Editing an antibody Fv against a phage protein

The target is a phage protein, or possibly one domain of it: MIDVTTVSQNDPFEFQVTVKEKDSESQHRVTMGSDDYHKLGGNDTSPEECIEAAFRFLLDREPKESILGKFDVSVISRYFPEFRDKFPDYLKA

The starting Fv, with its heavy (HC) and light (LC) chains each numbered sequentially: VH: QVQLVQSGAEVKKPGASVKVSCKASGYISSFSEINWVRQATGQGLEWMGWIALLFGVKGYAQKFQGRVTMTRNTSISTAYMELSSLRSEDTAVYYCARRDENARTPTLLYWGQGTTVTVSS VL: QSVLTQPPSVSAAPGQKVTISCSGSSSNIGGSYVSWYQQLPGTAPKLLIYDNDERASGIPDRFSGSKSGTSATLGITGLQTGDEADYYCGTTDTSRIGSLVFGGGTKLTVL

Predicted structure:
């Protein structure tokens, strides 16, 4: 379960993300600039939905313990070059 | 404790290649990476590229595309930077550096001691 | 020319305050986070500031950072002769995924 709470709606957007599993949880502080938001989500996706989709992408590839505790979303493409190509698959239809 | 230890100084002729090693100690994760930065005498810092230690994802600065190759050997926690077709302008100190995992974007916290590469006829 | 512009040099007397500027664009400083490095003569660079205004571990609070729009500033108060060094700003280039960029450097002289 991925729980996204908005900390700031100013540019950059800032979120507290909690990833809950059966016996554990992890916490992450994440930022997203407005330019990145528009490239990722566009008109039909809230900032929170973009972050949730980004975490679904990450969790398909690594355990929650390997996700950085603090990062800007631009970092994801650095470690996962396929992020921009695959990200639309993680948005809810 | 994180330390980066680089290979020794090199003297090369124009047209040759040089390969610098950087051994990392300490914890290695999916986000452990080595960046390569060079500095000619009296000049500023110039980023060359990076490689992730665990999975080998990498990227090069456009200026060095086609001349630089970055590799790693995960079993000995060592990254390598090879620069080919050397010219006198490549004379510099070459640093490896490891990102701060507490920073929101790549920021270079741990630096190797530097490797002097001299390119002379 | 460097992508990020810094003054080539600054100077002040011991005990005084200086600022070092770093000018960029929306594709680097404006869209990312700024770091600052100190390089003492003959040594590797040392991280001072990350995430615009956070001090690296062990860095005294007389070093400070800030960012506004496409510009960043390093502040140093209570100058000491040991602060004489080259100072570099750095950030990521959002137009080139994975790329880091540095300013041209500022030589601080403490007189």
């Amino acid at each position: 379960m991925i729980d996204v709470t908005t900390v700031s709606q100013n540019d950059p957007f800032e979120f507290q993300v909690t990833v809950k599993e059966k016996d554990s949880e992890s916490q992450h502080r994440v930022t997203m600039g407005s330019d990145d938001y528009h490239k990722l989500g566009g008109n039909d996706t809230s900032p929170e939905e973009c972050i949730e989709a980004a975490f679904r992408f990450l969790l398909d590839r690594e355990p929650k313990e390997s996700i950085l505790g603090k990062f800007d979303v631009s970092v994801i493409s650095r470690y996962f070059p396929e992020f921009r190509d695959k990200f639309p698959d993680y948005l809810k239809a | 404790q994180v330390q980066l230890v680089q290979s020794g100084a090199e003297v090369k002729k124009p047209g040759a290649s040089v390969k610098v090693s950087c051994k990392a100690s300490g914890y290695i994760s999916s986000f452990s990476e080595i960046n390569w930065v060079r500095q000619a005498t009296g000049q500023g810092l110039e980023w060359m590229g990076w490689i992730a230690l665990l999975f080998g994802v990498k990227g090069y600065a456009q200026k060095f595309q086609g001349r630089v190759t970055m590799t790693r050997n995960t079993s000995i926690s060592t990254a390598y930077m090879e620069l080919s077709s050397l010219r006198s302008e490549d004379t510099a100190v070459y640093y490896c550096a490891r990102r701060d995992e507490n920073a929101r974007t790549p920021t270079l916290l741990y630096w190797g001691q530097g490797t002097t590469v001299t390119v002379s006829s | 020319q460097s992508v990020l512009t810094q003054p080539p040099s600054v100077s002040a007397a011991p005990g005084q305050k200086v600022t070092i500027s770093c000018s960029g664009s929306s594709s680097n400083i404006g869209g990312s986070y700024v770091s600052w490095y100190q390089q003492l003569p003959g040594t590797a660079p040392k991280l001072l500031i990350y995430d615009n205004d956070e001090r690296a571990s062990g860095i005294p609070d007389r070093f400070s950072g800030s960012k506004s729009g496409t510009s960043a500033t390093l502040g140093i108060t209570g100058l000491q002769t040991g602060d004489e060094a080259d100072y570099y700003c750095g950030t990521t280039d959002t137009s080139r995924i994975g790329s880091l960029v540095f300013g041209g450097g500022t030589k601080l002289t403490v007189l």

All structures and effects described here come from computational predictions of the interface, not from measurements.

The first mutant, LC Y33A, was predicted to bind worse than the starting design. The tyrosine, in CDR-L1, had donated or accepted a hydrogen bond at target T31 and rested against target D72. Alanine was too short to keep either contact, and a salt bridge between HC R104 and target E14 disappeared as well.

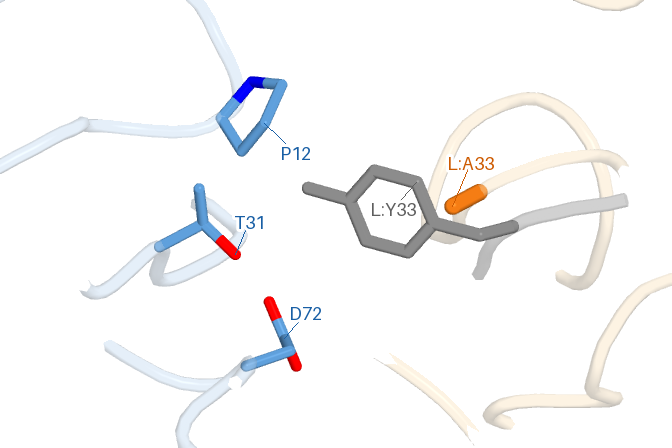
LC Y33A near target P12, T31 and D72, with the old side chain in gray, the new one in orange and target residues in blue. Dashes in these pictures mark polar contacts in a single prediction; the discussion ignores those that don't recur across predictions.

Pairing HC N35D with LC S99F made predicted affinity far lower. Both positions had faced target R78: HC N35, in CDR-H1, hydrogen-bonded to it, and LC S99, in CDR-L3, grazed it. An aspartate might seem a natural partner for arginine, but this mutant could not be placed reliably on the target, so there were no new contacts to show which edit did the damage.

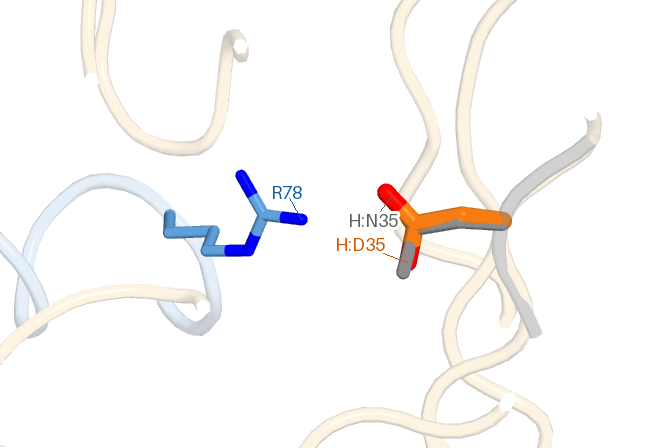
HC N35D beside target R78, with the mutant laid onto the earlier design's pose.

HC R99K with LC G98N was also predicted to bind far worse than the start. HC R99, in CDR-H3, had hydrogen-bonded to target Y79, while LC G98, in CDR-L3, had used its backbone to bond to target R78. Lysine keeps arginine's charge with less reach, and asparagine adds a side chain where there was none. Either could have disturbed the hold on this target helix, but the modelled complex was too uncertain to tell.

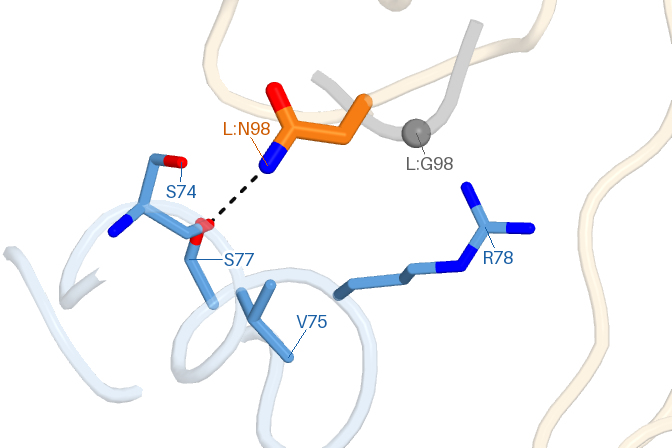
LC G98N with target S74, V75, S77 and R78.

The mutant carrying HC S30L and LC L100W had lower predicted affinity. In CDR-H1, the new leucine lay against target E62 and S66, which serine had only skimmed. In CDR-L3, however, tryptophan lost the old leucine's faint contact with target R78, and the bond from HC N35 to that arginine went too. Losses around target R78 may have outweighed the added packing, though neither edit was tested alone.

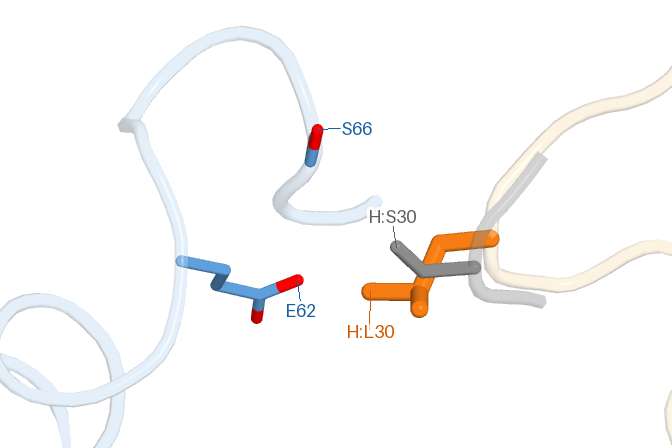
HC S30L with target E62 and S66.

LC Y33H was predicted to bind worse than the starting design. Histidine kept a polar aromatic ring at this position, yet it only brushed target T31 and D72 and did not reproduce the tyrosine's hydrogen bond. A new bond from HC S30 to target E62 did not compensate. Together with the alanine result, this suggested that the site needs tyrosine's full length and its hydroxyl.

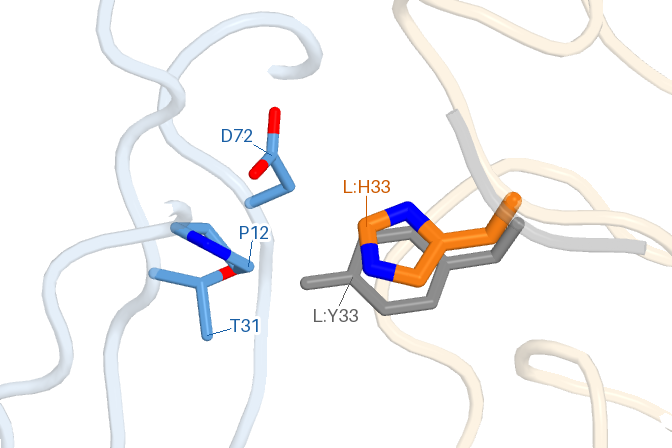
LC Y33H with target P12, T31 and D72.

The framework edit LC Y50W lowered predicted affinity. Tyrosine had made only glancing contact with target K70, and the larger tryptophan did the same, so the contacts did not explain the result.

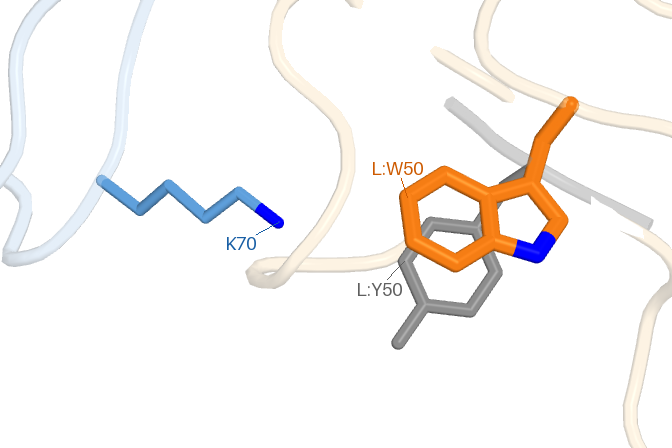
LC Y50W beside target K70.

With the neighboring CDR-H3 edits HC R104P and HC T105I, the Fv was predicted to bind worse. The arginine had formed a salt bridge with target E14, lain across target T31, K70 and F71, and made a backbone-to-backbone hydrogen bond with target D72. Proline, which is short and has no backbone NH, kept only the contact with target K70. Isoleucine lost the threonine's light touch on target D72, S74 and V75.

The Fv also shifted on the target. HC S30 gained contacts with target E62, but HC N35 and HC P106 let go of target R78, and HC W50 came away from target Y79. A reshaped CDR-H3 plausibly unsettled the rest of the interface.

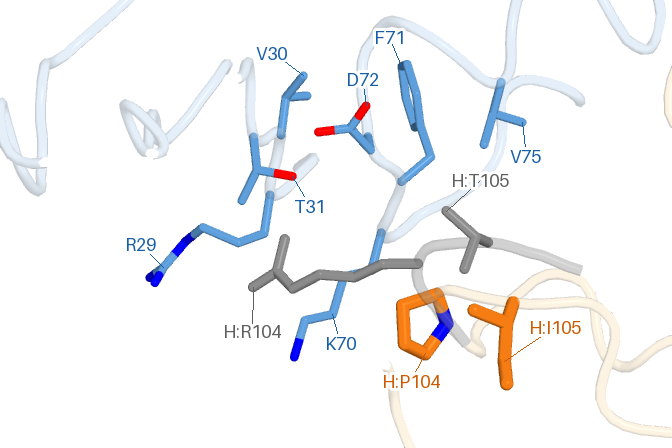
HC R104P and HC T105I with target residues including T31, K70, F71 and D72.

Two arginine-to-lysine edits, HC R99K and HC R104K, gave far lower predicted affinity than the start. No dependable binding arrangement emerged, so the fate of the arginines' bonds to target Y79 and E14 could not be read. Preserving charge was evidently not enough. Both mutants containing HC R99K fared very badly, which cast suspicion on that edit without isolating it.

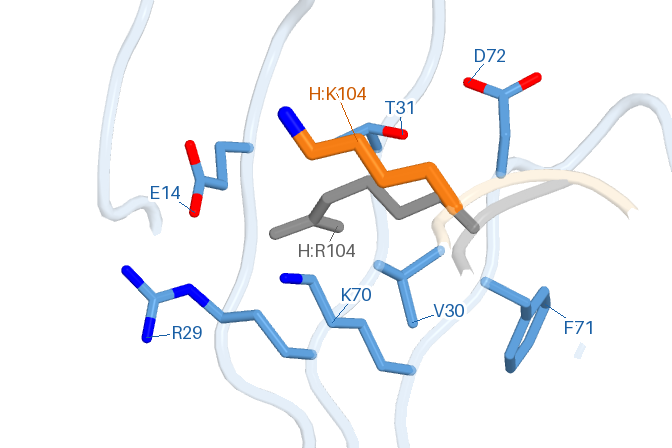
HC R104K with target residues including E14, T31, K70, F71 and D72.

HC P106Q, also in CDR-H3, was predicted to bind worse. Glutamine leaned on target R78 as proline had, but two hydrogen bonds vanished elsewhere, from HC N35 to target R78 and from HC R99 to target Y79. Proline's ring restricts the backbone, so it may have been holding the loop in a shape that let nearby residues reach their partners.

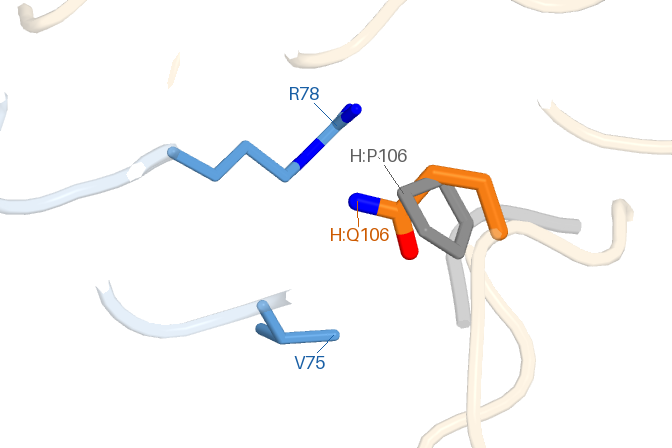
HC P106Q with target V75 and R78.

Predicted affinity was lower for LC Y33S combined with LC Y50M. Neither new side chain kept a lasting contact with the target, and HC N35 lost its bond to target R78. A new salt bridge from LC E54 to target K70 and a hydrogen bond from HC S30 to target E62 did not offset this. Serine's failure to reach target T31 fitted the idea that the hydroxyl at LC position 33 needs a long side chain to carry it, although the methionine may have contributed to the drop.

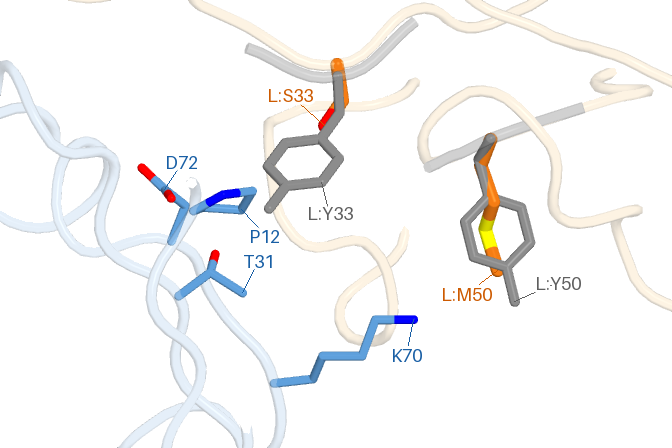
LC Y33S and LC Y50M with target P12, T31, K70 and D72.

HC R104Y with HC T105V was predicted to bind better than the start, and became the best design so far. Tyrosine preserved the backbone bond to target D72 and the packing against target T31, K70 and F71, and it reached target R29 as well. Valine skimmed the same residues as the similarly shaped threonine. The gain came despite the loss of the salt bridge to target E14 and of the bond from HC R99 to target Y79.

The old arginine had sat close to target K70, another positive charge. A neutral ring probably covered this patch of strands without that repulsion, though the two edits were not tested separately.

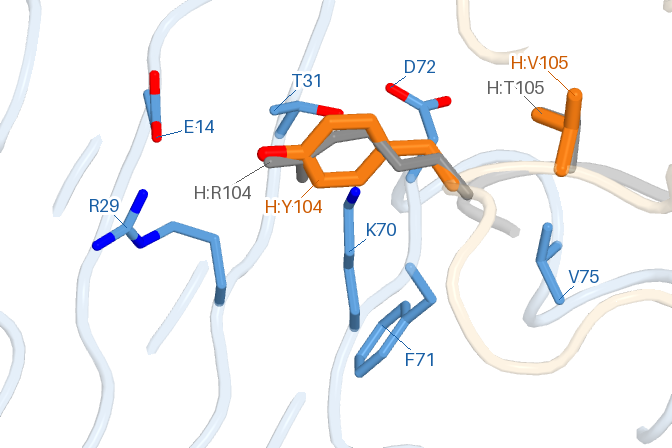
HC R104Y and HC T105V with target residues including E14, R29, T31, K70 and D72.

Adding HC G56D and LC T92V to that design raised predicted affinity, and both edits were carried forward. Neither position, in CDR-H2 and CDR-L3 respectively, was in stable contact with the target before or after. The differences appeared in CDR-H1, where HC S30 now nestled against target S66 and hydrogen-bonded to it, and HC F31 gained a backbone hydrogen bond to target Y79. An indirect effect on how the loops sat seemed likely, but the contacts did not reveal how it arose or from which edit.

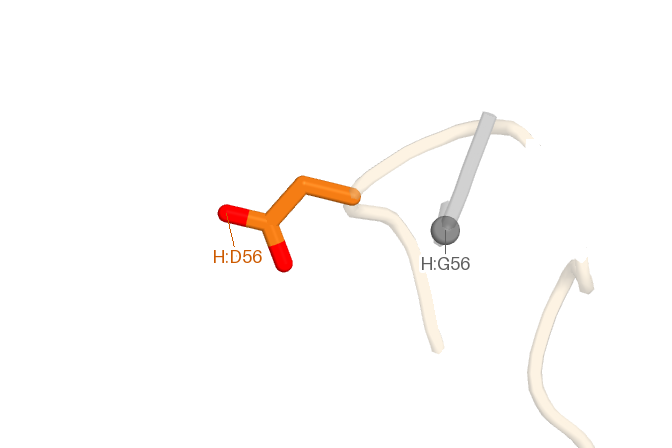
HC G56D, with no target residue close enough to be drawn.

The mutant with HC E33W and LC Y33V was predicted to bind far worse than the best design so far. HC E33, in CDR-H1, had made a salt bridge with target R78 and a hydrogen bond with target Y79. Tryptophan replaced that negative charge with a bulky ring, while valine removed the tyrosine that had reached target T31 and D72. No trustworthy placement on the target resulted, perhaps because two separate anchors were disturbed at once.

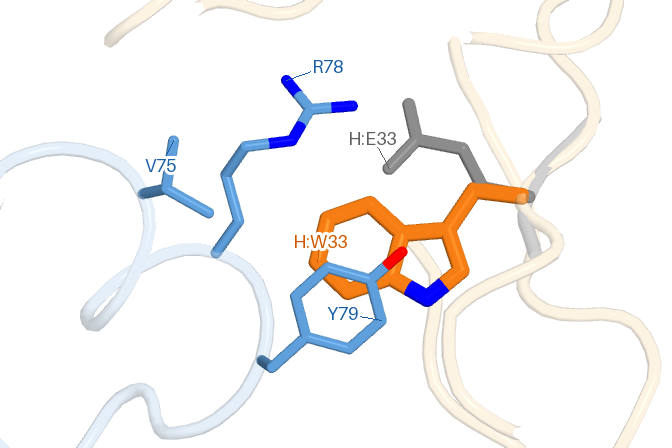
HC E33W near target V75, R78 and Y79, with the mutant laid onto the earlier design's pose.

HC F55L, a single edit in CDR-H2, gave higher predicted affinity and was kept in the best design so far. Phenylalanine had rested on target Y79, whereas leucine reached both Y79 and F80 of the target. HC F31 also gained packing against target E62 and F80, and HC S30 moved its hydrogen bond from target S66 to E62, while LC I97 lost contact with target S77. The smaller, branched side chain seemed to fit this aromatic patch better, possibly leaving room for CDR-H1 to settle in.

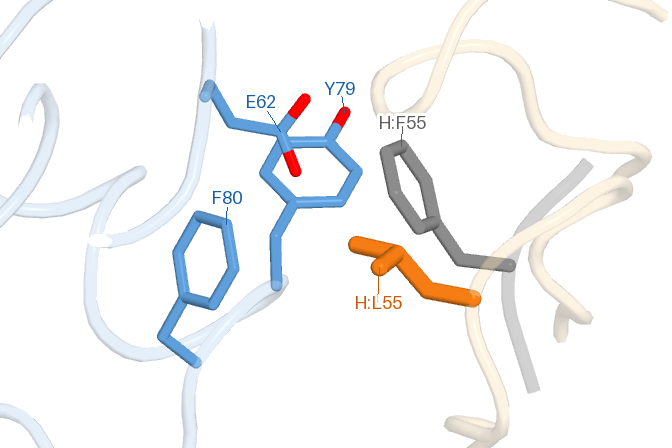
HC F55L with target E62, Y79 and F80.

LC G98A left predicted affinity about the same and was not carried forward. The glycine's backbone hydrogen bond to target R78 gave way to a faint contact, and HC E33 stopped packing against target Y79. Apparently a methyl group could be tolerated here, and that backbone bond was not essential in this design.

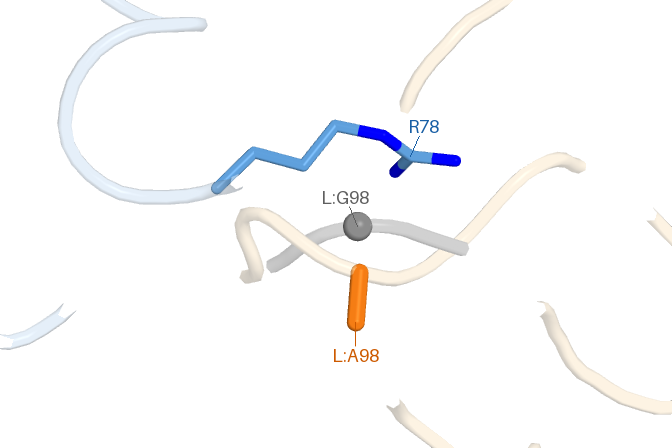
LC G98A beside target R78.

HC L55R together with HC Y104G was predicted to bind far worse than the best design so far. The arginine looked well connected, with a hydrogen bond to the backbone of target Y79, packing on target F80 and a salt bridge to target E82. Glycine kept the backbone bond to target D72 but gave up all of the tyrosine's packing on target R29, T31, K70 and F71. HC V57 also came off target Y79, and HC N102 lost its backbone bond to target K70. Stripping the ring from CDR-H3 was a likely cause, though putting a charge in the leucine's place may have cost something too.

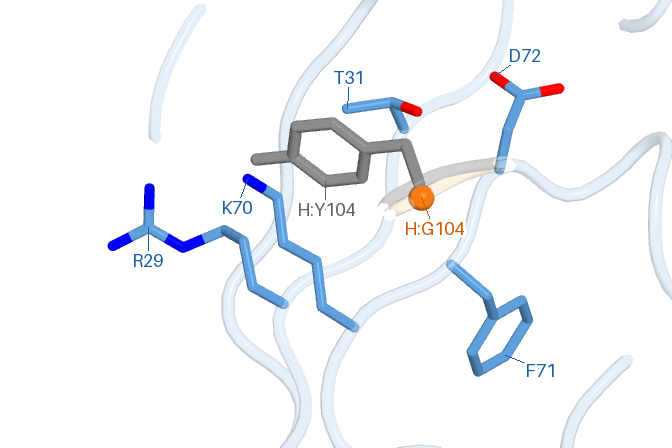
HC Y104G with target R29, T31, K70, F71 and D72.

The best design overall carried HC F55L, HC G56D, HC R104Y, HC T105V and LC T92V. It was predicted to bind far better than the starting Fv, and its interface was modelled with confidence.

Its sequence: VH: QVQLVQSGAEVKKPGASVKVSCKASGYISSFSEINWVRQATGQGLEWMGWIALLLDVKGYAQKFQGRVTMTRNTSISTAYMELSSLRSEDTAVYYCARRDENAYVPTLLYWGQGTTVTVSS VL: QSVLTQPPSVSAAPGQKVTISCSGSSSNIGGSYVSWYQQLPGTAPKLLIYDNDERASGIPDRFSGSKSGTSATLGITGLQTGDEADYYCGTVDTSRIGSLVFGGGTKLTVL

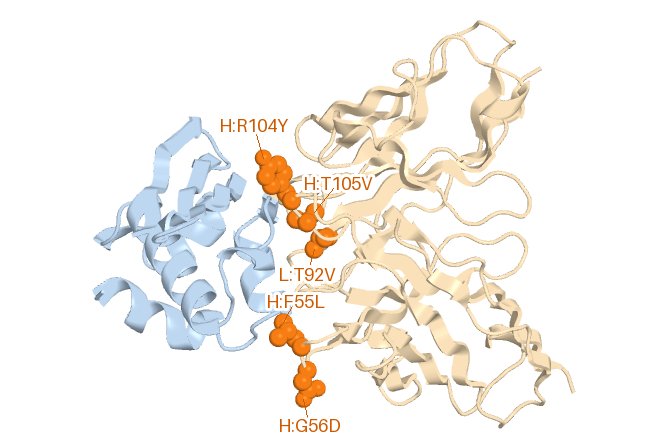
The whole final complex, with the target in pale blue, the binder in pale orange and the side chains that differ from the start as orange spheres.

Taken together, the predictions favored a binder that surrounds R78 and Y79 on the target's helix. In the final design, the acidic HC E33 engaged both and the aromatic HC W50 lay against both, while HC P106 rested on the arginine and HC R99 again hydrogen-bonded to the tyrosine. Hydrophobic side chains covered the adjoining surface: HC F31 spread from target E62 and S66 to I67, L68, Y79 and F80, HC V57 reached target P81, and leucine did better than phenylalanine at HC position 55.

On the target's strands, the predictions favored two tyrosines. HC Y104 offered a large, neutral ring beside the basic target residues R29 and K70, and LC Y33 reached target T31 and D72, with the acidic LC D51 pairing with target K70. They argued against shortening LC Y33 or swapping HC P106 for glutamine and, on the weaker evidence of paired edits, against proline or glycine at HC position 104, lysine at HC position 99, and disturbing HC E33 or HC N35. New salt bridges or hydrogen bonds elsewhere did not rescue predicted affinity when either tyrosine was lost.